Designing a nanobody against a LIC12192 family protein

The target is a sporadic carbohydrate cluster protein of the LIC12192 family, from Actinomycetota. The sequence used here may be just one domain of it.

Target sequence: MKKLRGYIFARPFMGERAPQHVQNIILRDYCNKKGFELLLAATEYAMPDSSMILESVLDDLDSVDGVVFYSLYQLPTQSKQRSSVYSRALKSGKSLHFAVEGMSITKPSDIDSVEQCLLVKTTLDHCISKVEV

The site is largely helical and mixes serines, charged residues and hydrophobic side chains. The binder is a nanobody of 118 residues, with three variable loops, CDR1 to CDR3, on a supporting framework.

Starting binder sequence: QWQLVESGGGLVQAGGSLRLSCTASGFTAGGLNSGWYRQTAGNEREWVAFIFFNGIPIYADSVKGRFTISRDNAKNTVYLQMNSLKPEDTAVYYCATNAFSLTGSQSWGQGTPVTVSS

Here is the predicted structure of the unmutated complex.
């Protein structure tokens, strides 16, 4: 059974608030449905834009088969930082998973789908649009 | 006008070597994610090798240990060194650069055909 390190936030992201126990439930559900073993999640610091715990998880990738994020919107906000996350995982032969979105990265073409979601979400957040009557 | 030009394909005997080149014009490809893909008749295009902007290369299992991707920023060129070629490597090889930031893998050239004879 493949073993995935959980990765969750102690802070809001993209205006969303998910308590840590809710994040862990969603990670567990994803792993159970896919047949993965969920390892104890690493919790990112509450400081805005911190990725220090993510860096530590990536430094220890050899001990796991991959990393499962609660959401792909918890990836670093800078595109070069995200590319570093992808390259480190894929170079080591490890997978990245995003429980809310049900997406994963195991090869370069998977990155396109994740990056498109990030682009769409960022664009929508900058637009004030409503359906009102 | 942005262009990618693949070159270096041809006919080679099994066990031989070829070096493919992908030269960008109209833009600087240095610091971009780049990759080589291949396609055989009747099949989907498949990833072969990829090099991230930070220089980290990754390879499909079928070519690992035989192919090497590299980049020369001064020449604005990405290379694929193909050694120990097999008949199964016969395909049209395509280059893509600036993946993930424009329209995904939409920037393809005409491809460079590689034929490996048994």
């Amino acid at each position: 059974m493949k073993k995935l390190r959980g990765y969750i936030f102690a802070r809001p992201f993209m205006g969303e608030r998910a308590p840590q126990h809710v994040q862990n439930i969603i990670l567990r559900d994803y792993c159970n449905k896919k047949g993965f073993e969920l390892l104890l999640a690493a919790t990112e610091y509450a400081m805005p834009d911190s990725s220090m715990i993510l860096e530590s998880v990536l430094d220890d990738l050899d001990s796991v088969d991959g990393v499962v994020f609660y959401s792909l919107y918890q990836l670093p906000t800078q595109s070069k930082q995200r590319s570093s996350v992808y390259s480190r995982a894929l170079k080591s032969g490890k997978s990245l998973h995003f429980a809310v979105e049900g997406m994963s990265i195991t090869k370069p073409s998977d990155i396109d789908s994740v990056e498109q979601c990030l682009l769409v979400k960022t664009t929508l957040d900058h637009c004030i649009s409503k359906v009102e009557v | 006008q942005w262009q990618l030009v693949e070159s270096g394909g041809g006919l080679v005997q099994a066990g031989g070597s070829l070096r493919l080149s992908c030269t960008a014009s109209g833009f600087t490809a240095g610091g971009l994610n780049s990759g080589w893909y291949r396609q055989t008749a009747g099949n989907e295009r498949e990833w072969v090798a990829f090099i991230f902007f930070n220089g980290i290369p990754i390879y499909a299992d079928s070519v690992k240990g035989r192919f090497t991707i590299s980049r020369d920023n001064a020449k604005n060129t990405v290379y694929l060194q193909m050694n120990s070629l097999k008949p199964e490597d016969t395909a049209v090889y395509y280059c893509a650069t600036n993946a993930f930031s424009l329209t995904g893998s939409q920037s393809w050239g005409q491809g460079t055909p590689v034929t490996v004879s048994s």

Numbering runs sequentially along each chain and follows no antibody scheme. Every structure and every effect on binding described here comes from computation, with no experimental measurement behind it.

At the start, the binder's CDR2 makes most of the contacts, reaching target residues from Lys80 to Lys91, along with Pro108 and Ile111. Framework Trp47 rests on target Lys107 and Pro108, and CDR3 contributes Phe100. Mutations are always in the binder, and each variant is compared with the baseline, the best design so far.

What does p.Leu32Tyr + p.Asn33Ile + p.Phe53Leu do? In CDR1, Leu32 has no lasting contact and Asn33 grazes target Ser83, while Phe53 in CDR2 lies against target Lys80 and Ser83.

Prediction: The variant scores far below the baseline and yields no reliable bound arrangement. Without contacts to inspect, we cannot assign the loss to any one mutation.

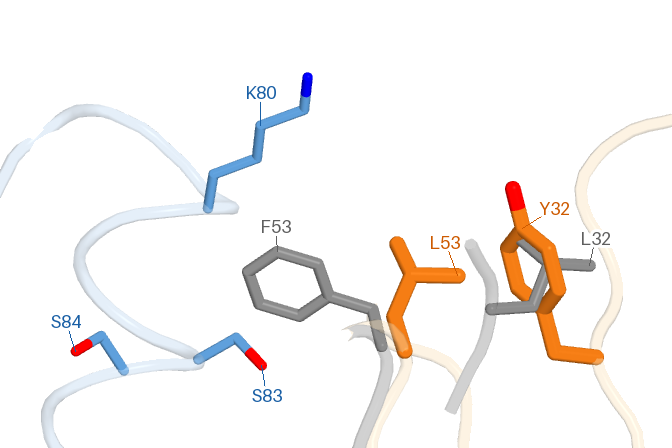
The mutations p.Phe53Leu and p.Leu32Tyr with target Lys80, Ser83 and Ser84, showing old side chains in gray, new ones in orange and target residues in blue. Here and below, any dashes link polar atoms that lie close in one sampled model; the discussion ignores those that don't recur across predictions.

How about p.Asn33Leu + p.Phe53Tyr, which again alters the light touch on target Ser83 and the ring against target Lys80 and Ser83?

Prediction: This is expected to be a much weaker binder, and its placement is uncertain. Tyrosine adds only a hydroxyl, which can be costly to bury, but Leu33 could equally be responsible.

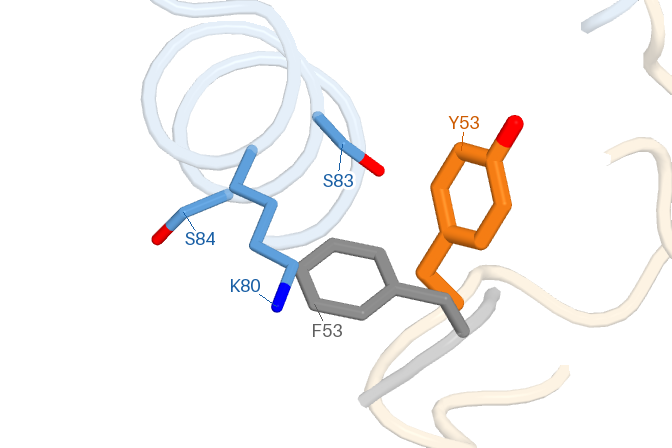
The p.Phe53Tyr mutation with target Lys80, Ser83 and Ser84.

Pro57 in CDR2 just reaches target Lys91, and Phe100 covers target Ile111, Asp112 and Glu115. What follows from p.Pro57Thr + p.Phe100Leu?

Prediction: The variant scores above the baseline and replaces it. Thr57 makes a backbone hydrogen bond to target Lys91, while Leu100 brushes target Ser79 and Arg82. Removing proline's constraint may let the backbone settle into that bond, though either mutation could supply the gain.

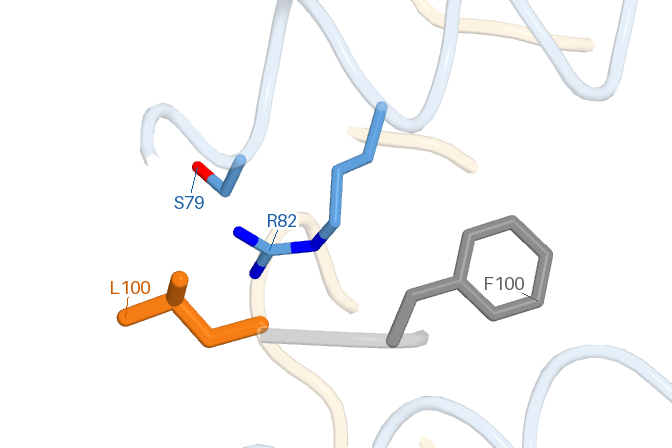
The p.Phe100Leu mutation with target Ser79 and Arg82, the old binder superimposed on the new pose.

Where does p.Phe50Leu + p.Phe53Tyr + p.Ser101His land? In CDR2, Phe50 sits on target Pro108 and Phe53 on target Lys80 and Ser83; in CDR3, Ser101 skims target Leu119.

Prediction: Modelled binding is far weaker, with no dependable complex. Both variants containing Tyr53 fare badly, which casts suspicion on the hydroxyl without isolating it.

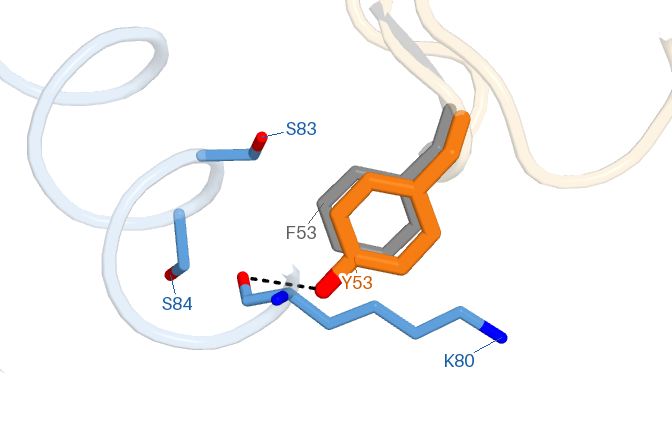
A view of p.Phe53Tyr beside target Lys80, Ser83 and Ser84.

In CDR3, Leu102 lightly touches target Leu119, and Gln106 hydrogen-bonds to target Asp112. What comes of p.Leu102Pro + p.Gln106Leu?

Prediction: It scores about level with the baseline, which stays. Pro102 keeps the faint contact, and Leu106 merely grazes target Asp112. The lost hydrogen bond may be worth little, unless the proline offsets it.

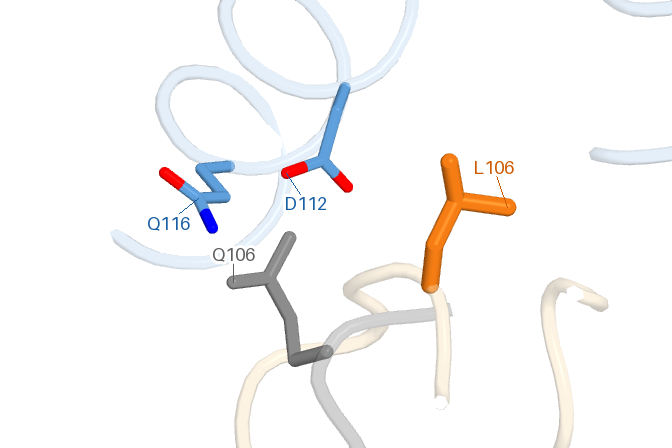
The p.Gln106Leu mutation with target Asp112 and Gln116.

In the current baseline, Asn33 hydrogen-bonds to target Ser83, and Asn54 in CDR2 to target Ser87. How does p.Asn33Asp + p.Asn54Tyr fare?

Prediction: A much weaker binder is expected, and no credible pose emerges. Burying a charge at 33 or crowding target Ser87 with a ring might each explain it.

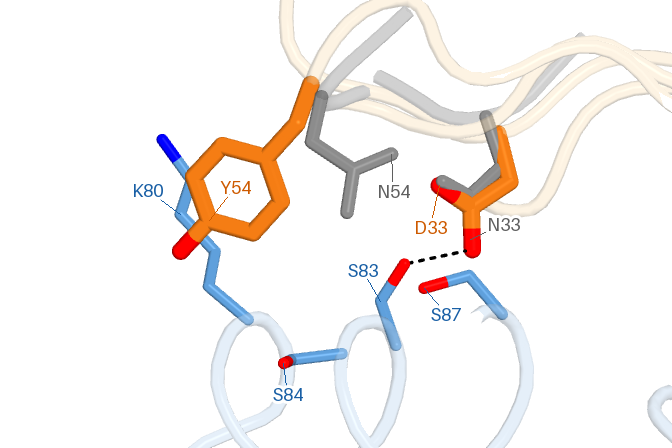
The mutations p.Asn54Tyr and p.Asn33Asp with target Lys80, Ser83, Ser84 and Ser87.

What would you expect of p.Phe53Leu + p.Gln106Thr, given that Phe53 meets target Lys80 and Ser83 and Gln106 bonds to target Asp112?

Prediction: It scores below the baseline. Leu53 touches the same residues and Thr106 keeps the hydrogen bond, so the contacts leave the decline unexplained. Perhaps leucine covers this surface less fully than a flat ring.

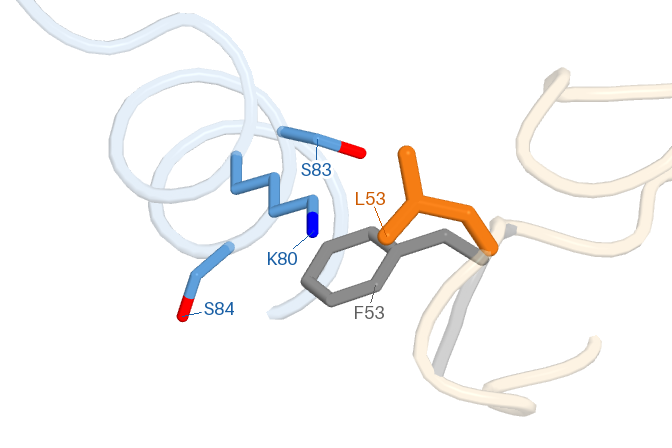
The p.Phe53Leu mutation with target Lys80, Ser83 and Ser84.

Asn54 bonds to target Ser87, Thr57 has its backbone bond to target Lys91, and Leu102 brushes target Leu119. What happens with p.Asn54Arg + p.Thr57Leu + p.Leu102Lys?

Prediction: Computed binding is far weaker, and the binder cannot be placed with confidence. The added positive charges may suit a lysine-bearing site poorly, or arginine may be too large at 54.

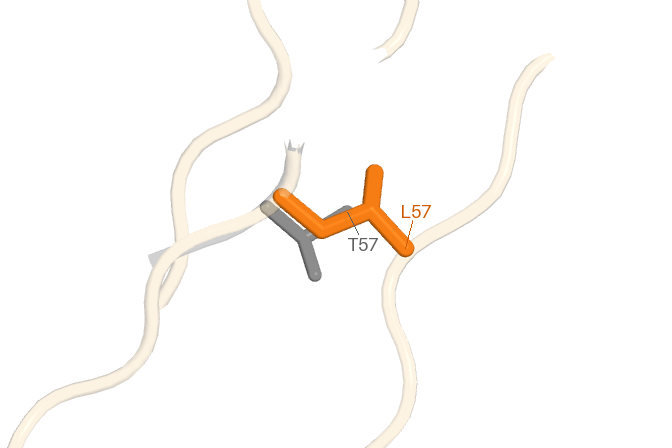
The p.Thr57Leu mutation, with no target residue near enough to draw.

And p.Asn54Asp + p.Ile58Val? Asn54 is the partner of target Ser87, while Ile58, also in CDR2, nestles against target Leu90, Lys91 and Pro108.

Prediction: This is expected to be a stronger binder, and both mutations enter the baseline. Asp54 and Val58 keep the same partners, so the contacts offer no explanation. Aspartate preserves asparagine's size and may complement the nearby target lysines, but its effect cannot be separated from valine's.

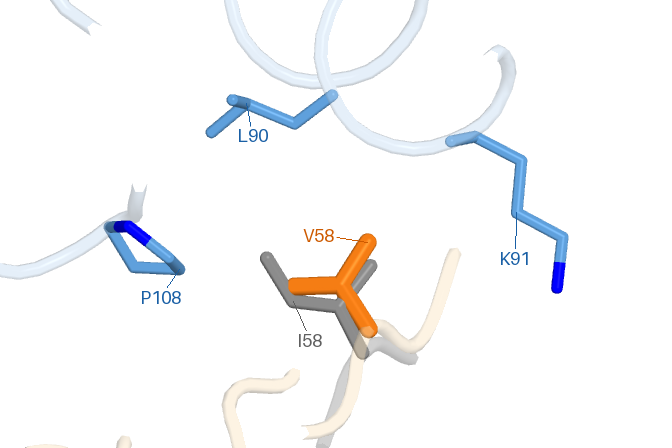
The p.Ile58Val mutation with target Leu90, Lys91 and Pro108.

Within CDR3, Asn98 skims target Ile111 and Asp112, and Thr103 has no consistent partner. What does p.Asn98Ile + p.Thr103Pro bring?

Prediction: Modelled binding is essentially unchanged, and the baseline stands. Ile98 now leans on target Ile111, and Pro103 on target Gln116 and Leu119. The extra packing may be offset by costs that the contacts do not reveal.

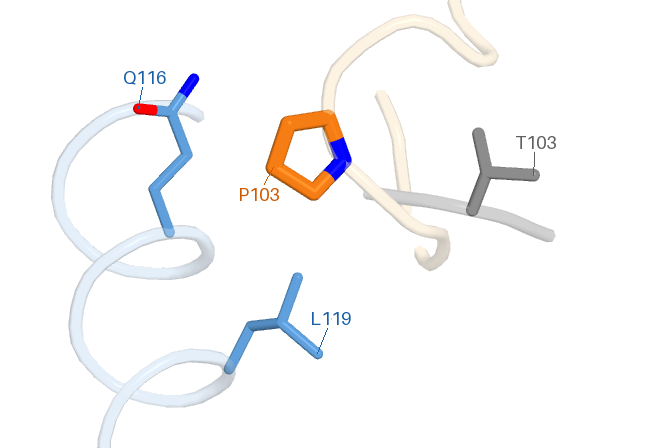
The p.Thr103Pro mutation with target Gln116 and Leu119, the old binder overlaid on the new pose.

How does p.Asn33Tyr + p.Phe52Tyr compare? Asn33 bonds to target Ser83, and Phe52 in CDR2 sits among target Tyr86, Ser87 and Ile111.

Prediction: It scores far below the baseline, with no trustworthy pose. This partly hydrophobic patch may lack room for a ring at 33 or a hydroxyl at 52.

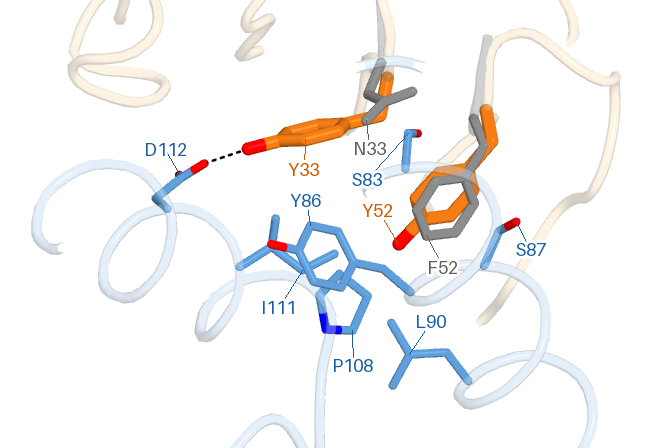
The mutations p.Phe52Tyr and p.Asn33Tyr with target residues including Ser83, Tyr86, Ser87 and Ile111.

What about p.Asn33Ile + p.Ser101Asp + p.Ser105Gly? Asn33 still bonds to target Ser83, and neither CDR3 serine holds a steady contact in this baseline.

Prediction: Computed binding is stronger, and this becomes the baseline. Ile33 presses on target Ile111, Asp101 hydrogen-bonds to target Ser79, and Gly105 grazes target Asp112 and Gln116. Elsewhere, Asn98 gains a hydrogen bond to target Asp112, and Leu100 settles on target Ser83. A hydrophobic contact and a better seated CDR3 plausibly both help. Ile33 also appears in the first variant, so that loss probably reflects its companions or its context.

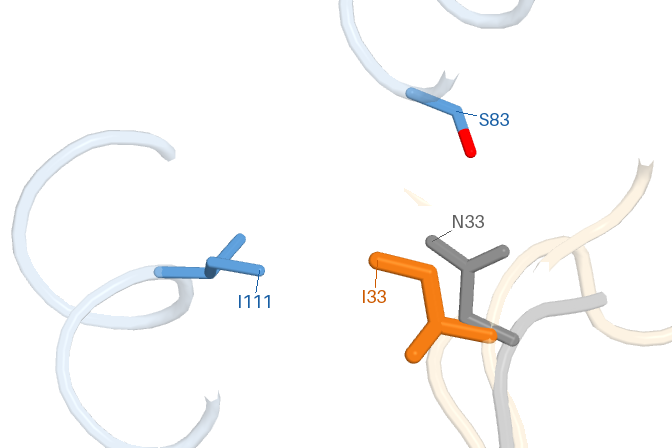
The p.Asn33Ile mutation with target Ser83 and Ile111.

Thr57, Asn98 and Asp101 now hydrogen-bond to target Lys91, Asp112 and Ser79, respectively. What is the effect of p.Thr57Ile + p.Asn98Ile + p.Asp101Ser?

Prediction: A weaker binder is expected. Ile57 retains the backbone bond, but Ile98 trades its bond for packing against target Ile111, and Ser101 only brushes target Leu119. The lost CDR3 bonds are the likely cost, which fits Ile98 being tolerated earlier, when Asn98 has no such bond to lose.

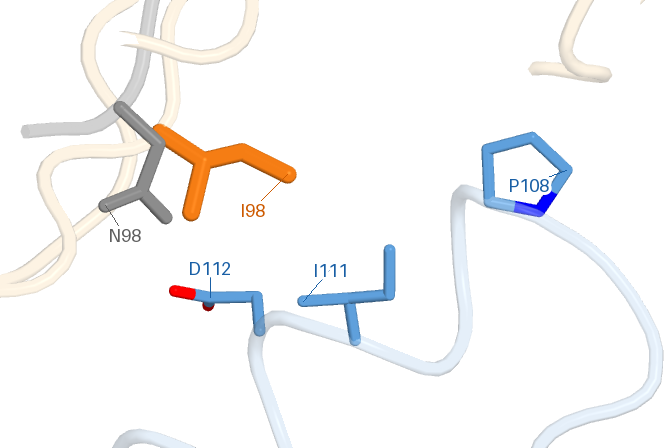
The p.Asn98Ile mutation with target Pro108, Ile111 and Asp112.

Phe53 now rests on target Lys80, and Gly105 just reaches target Asp112 and Gln116. Where does p.Phe53Leu + p.Gly105Ala rank?

Prediction: It scores below the baseline. Leu53 stays on target Lys80, while Ala105 grazes only target Gln116. Losing the ring or glycine's flexibility could matter; these small contact changes do not settle which.

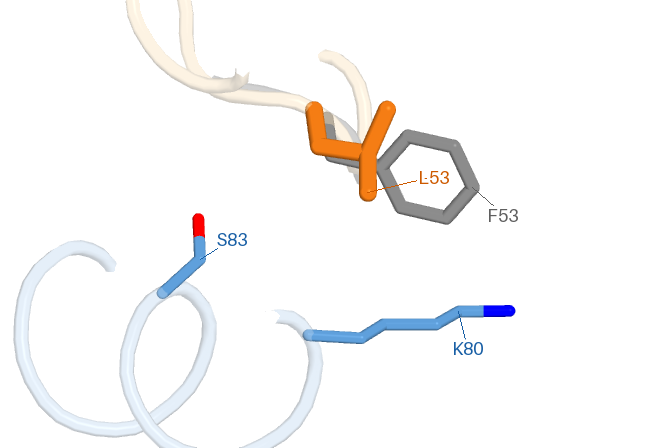
The p.Phe53Leu mutation with target Lys80 and Ser83.

What of p.Phe53Leu + p.Thr103Pro, starting from Phe53 on target Lys80 and Thr103 lightly touching target Leu119?

Prediction: The two designs score about the same, and the baseline is kept. Leu53 shifts to target Ser83, Pro103 skims target Leu119, and Ile33 loses its contact with target Ile111. Proline might offset a cost of leucine, but the contacts do not show how.

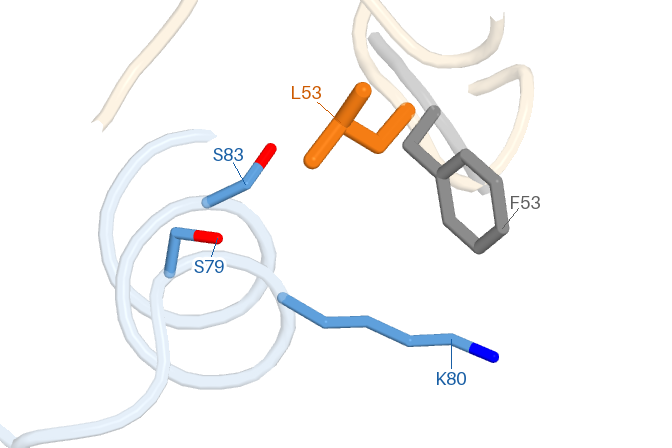
The p.Phe53Leu mutation with target Ser79, Lys80 and Ser83.

Ile33 lies against target Ile111, and Thr57 holds its backbone bond to target Lys91. What does p.Ile33Asn + p.Thr57Ala do?

Prediction: Modelled binding is weaker. Asn33 regains its bond to target Ser83, but Ala57 only grazes target Lys91. Framework Tyr37 also leaves target Ser109, and Asn98 loses its bond to target Asp112. These wider losses suggest a shift in how the binder sits, which either mutation could cause.

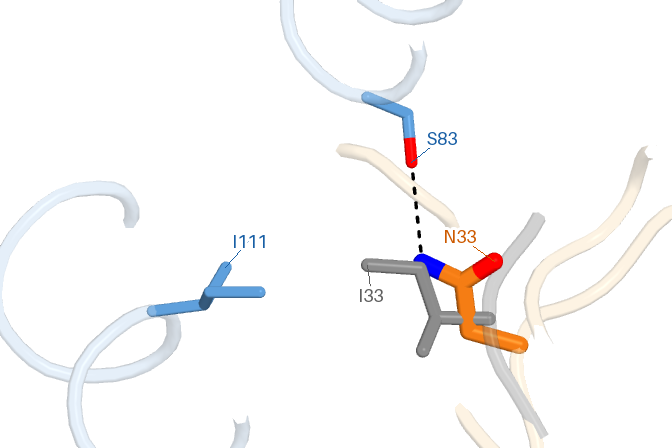
The p.Ile33Asn mutation with target Ser83 and Ile111.

The best design overall carries p.Asn33Ile + p.Asn54Asp + p.Pro57Thr + p.Ile58Val + p.Phe100Leu + p.Ser101Asp + p.Ser105Gly. It scores far above the starting design, and its interface is predicted with confidence.

Final binder sequence: QWQLVESGGGLVQAGGSLRLSCTASGFTAGGLISGWYRQTAGNEREWVAFIFFDGITVYADSVKGRFTISRDNAKNTVYLQMNSLKPEDTAVYYCATNALDLTGGQSWGQGTPVTVSS

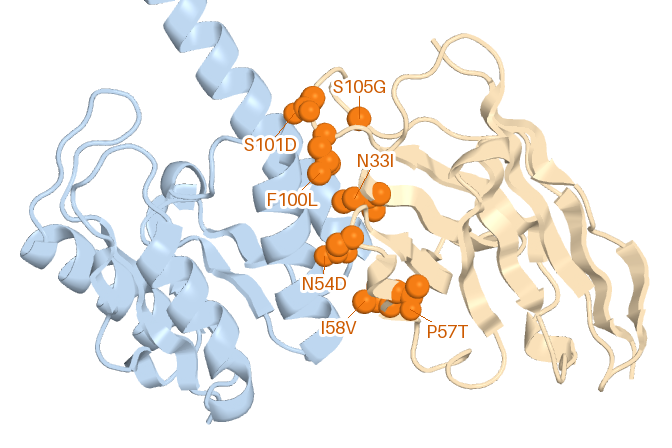
The whole final complex, with the target in pale blue, the binder in pale orange and side chains that differ from the start as orange spheres.

So what does this target want? The predictions favor a largely hydrophobic face built from CDR2 and its neighbors: Trp47 and Phe50 on target Pro108, Phe52 on target Tyr86, Ser87 and Ile111, Ile56 and Val58 around target Lys91, and Ile33 on target Ile111. They lean toward phenylalanine at 53, against target Lys80, since variants with leucine there at best break even.

Around that face, they favor compact polar side chains that make hydrogen bonds: Asp54 to target Ser87, Asn98 to target Asp112 and Asp101 to target Ser79. Thr57 and Leu100 add backbone bonds to target Lys91 and Arg82. They disfavor variants with tyrosine at 33, 52 or 53, a bulky or positive residue at 54, or the loss of the bonds at 98 and 101 together. Because every variant combines mutations, each of these preferences for a single position remains an inference.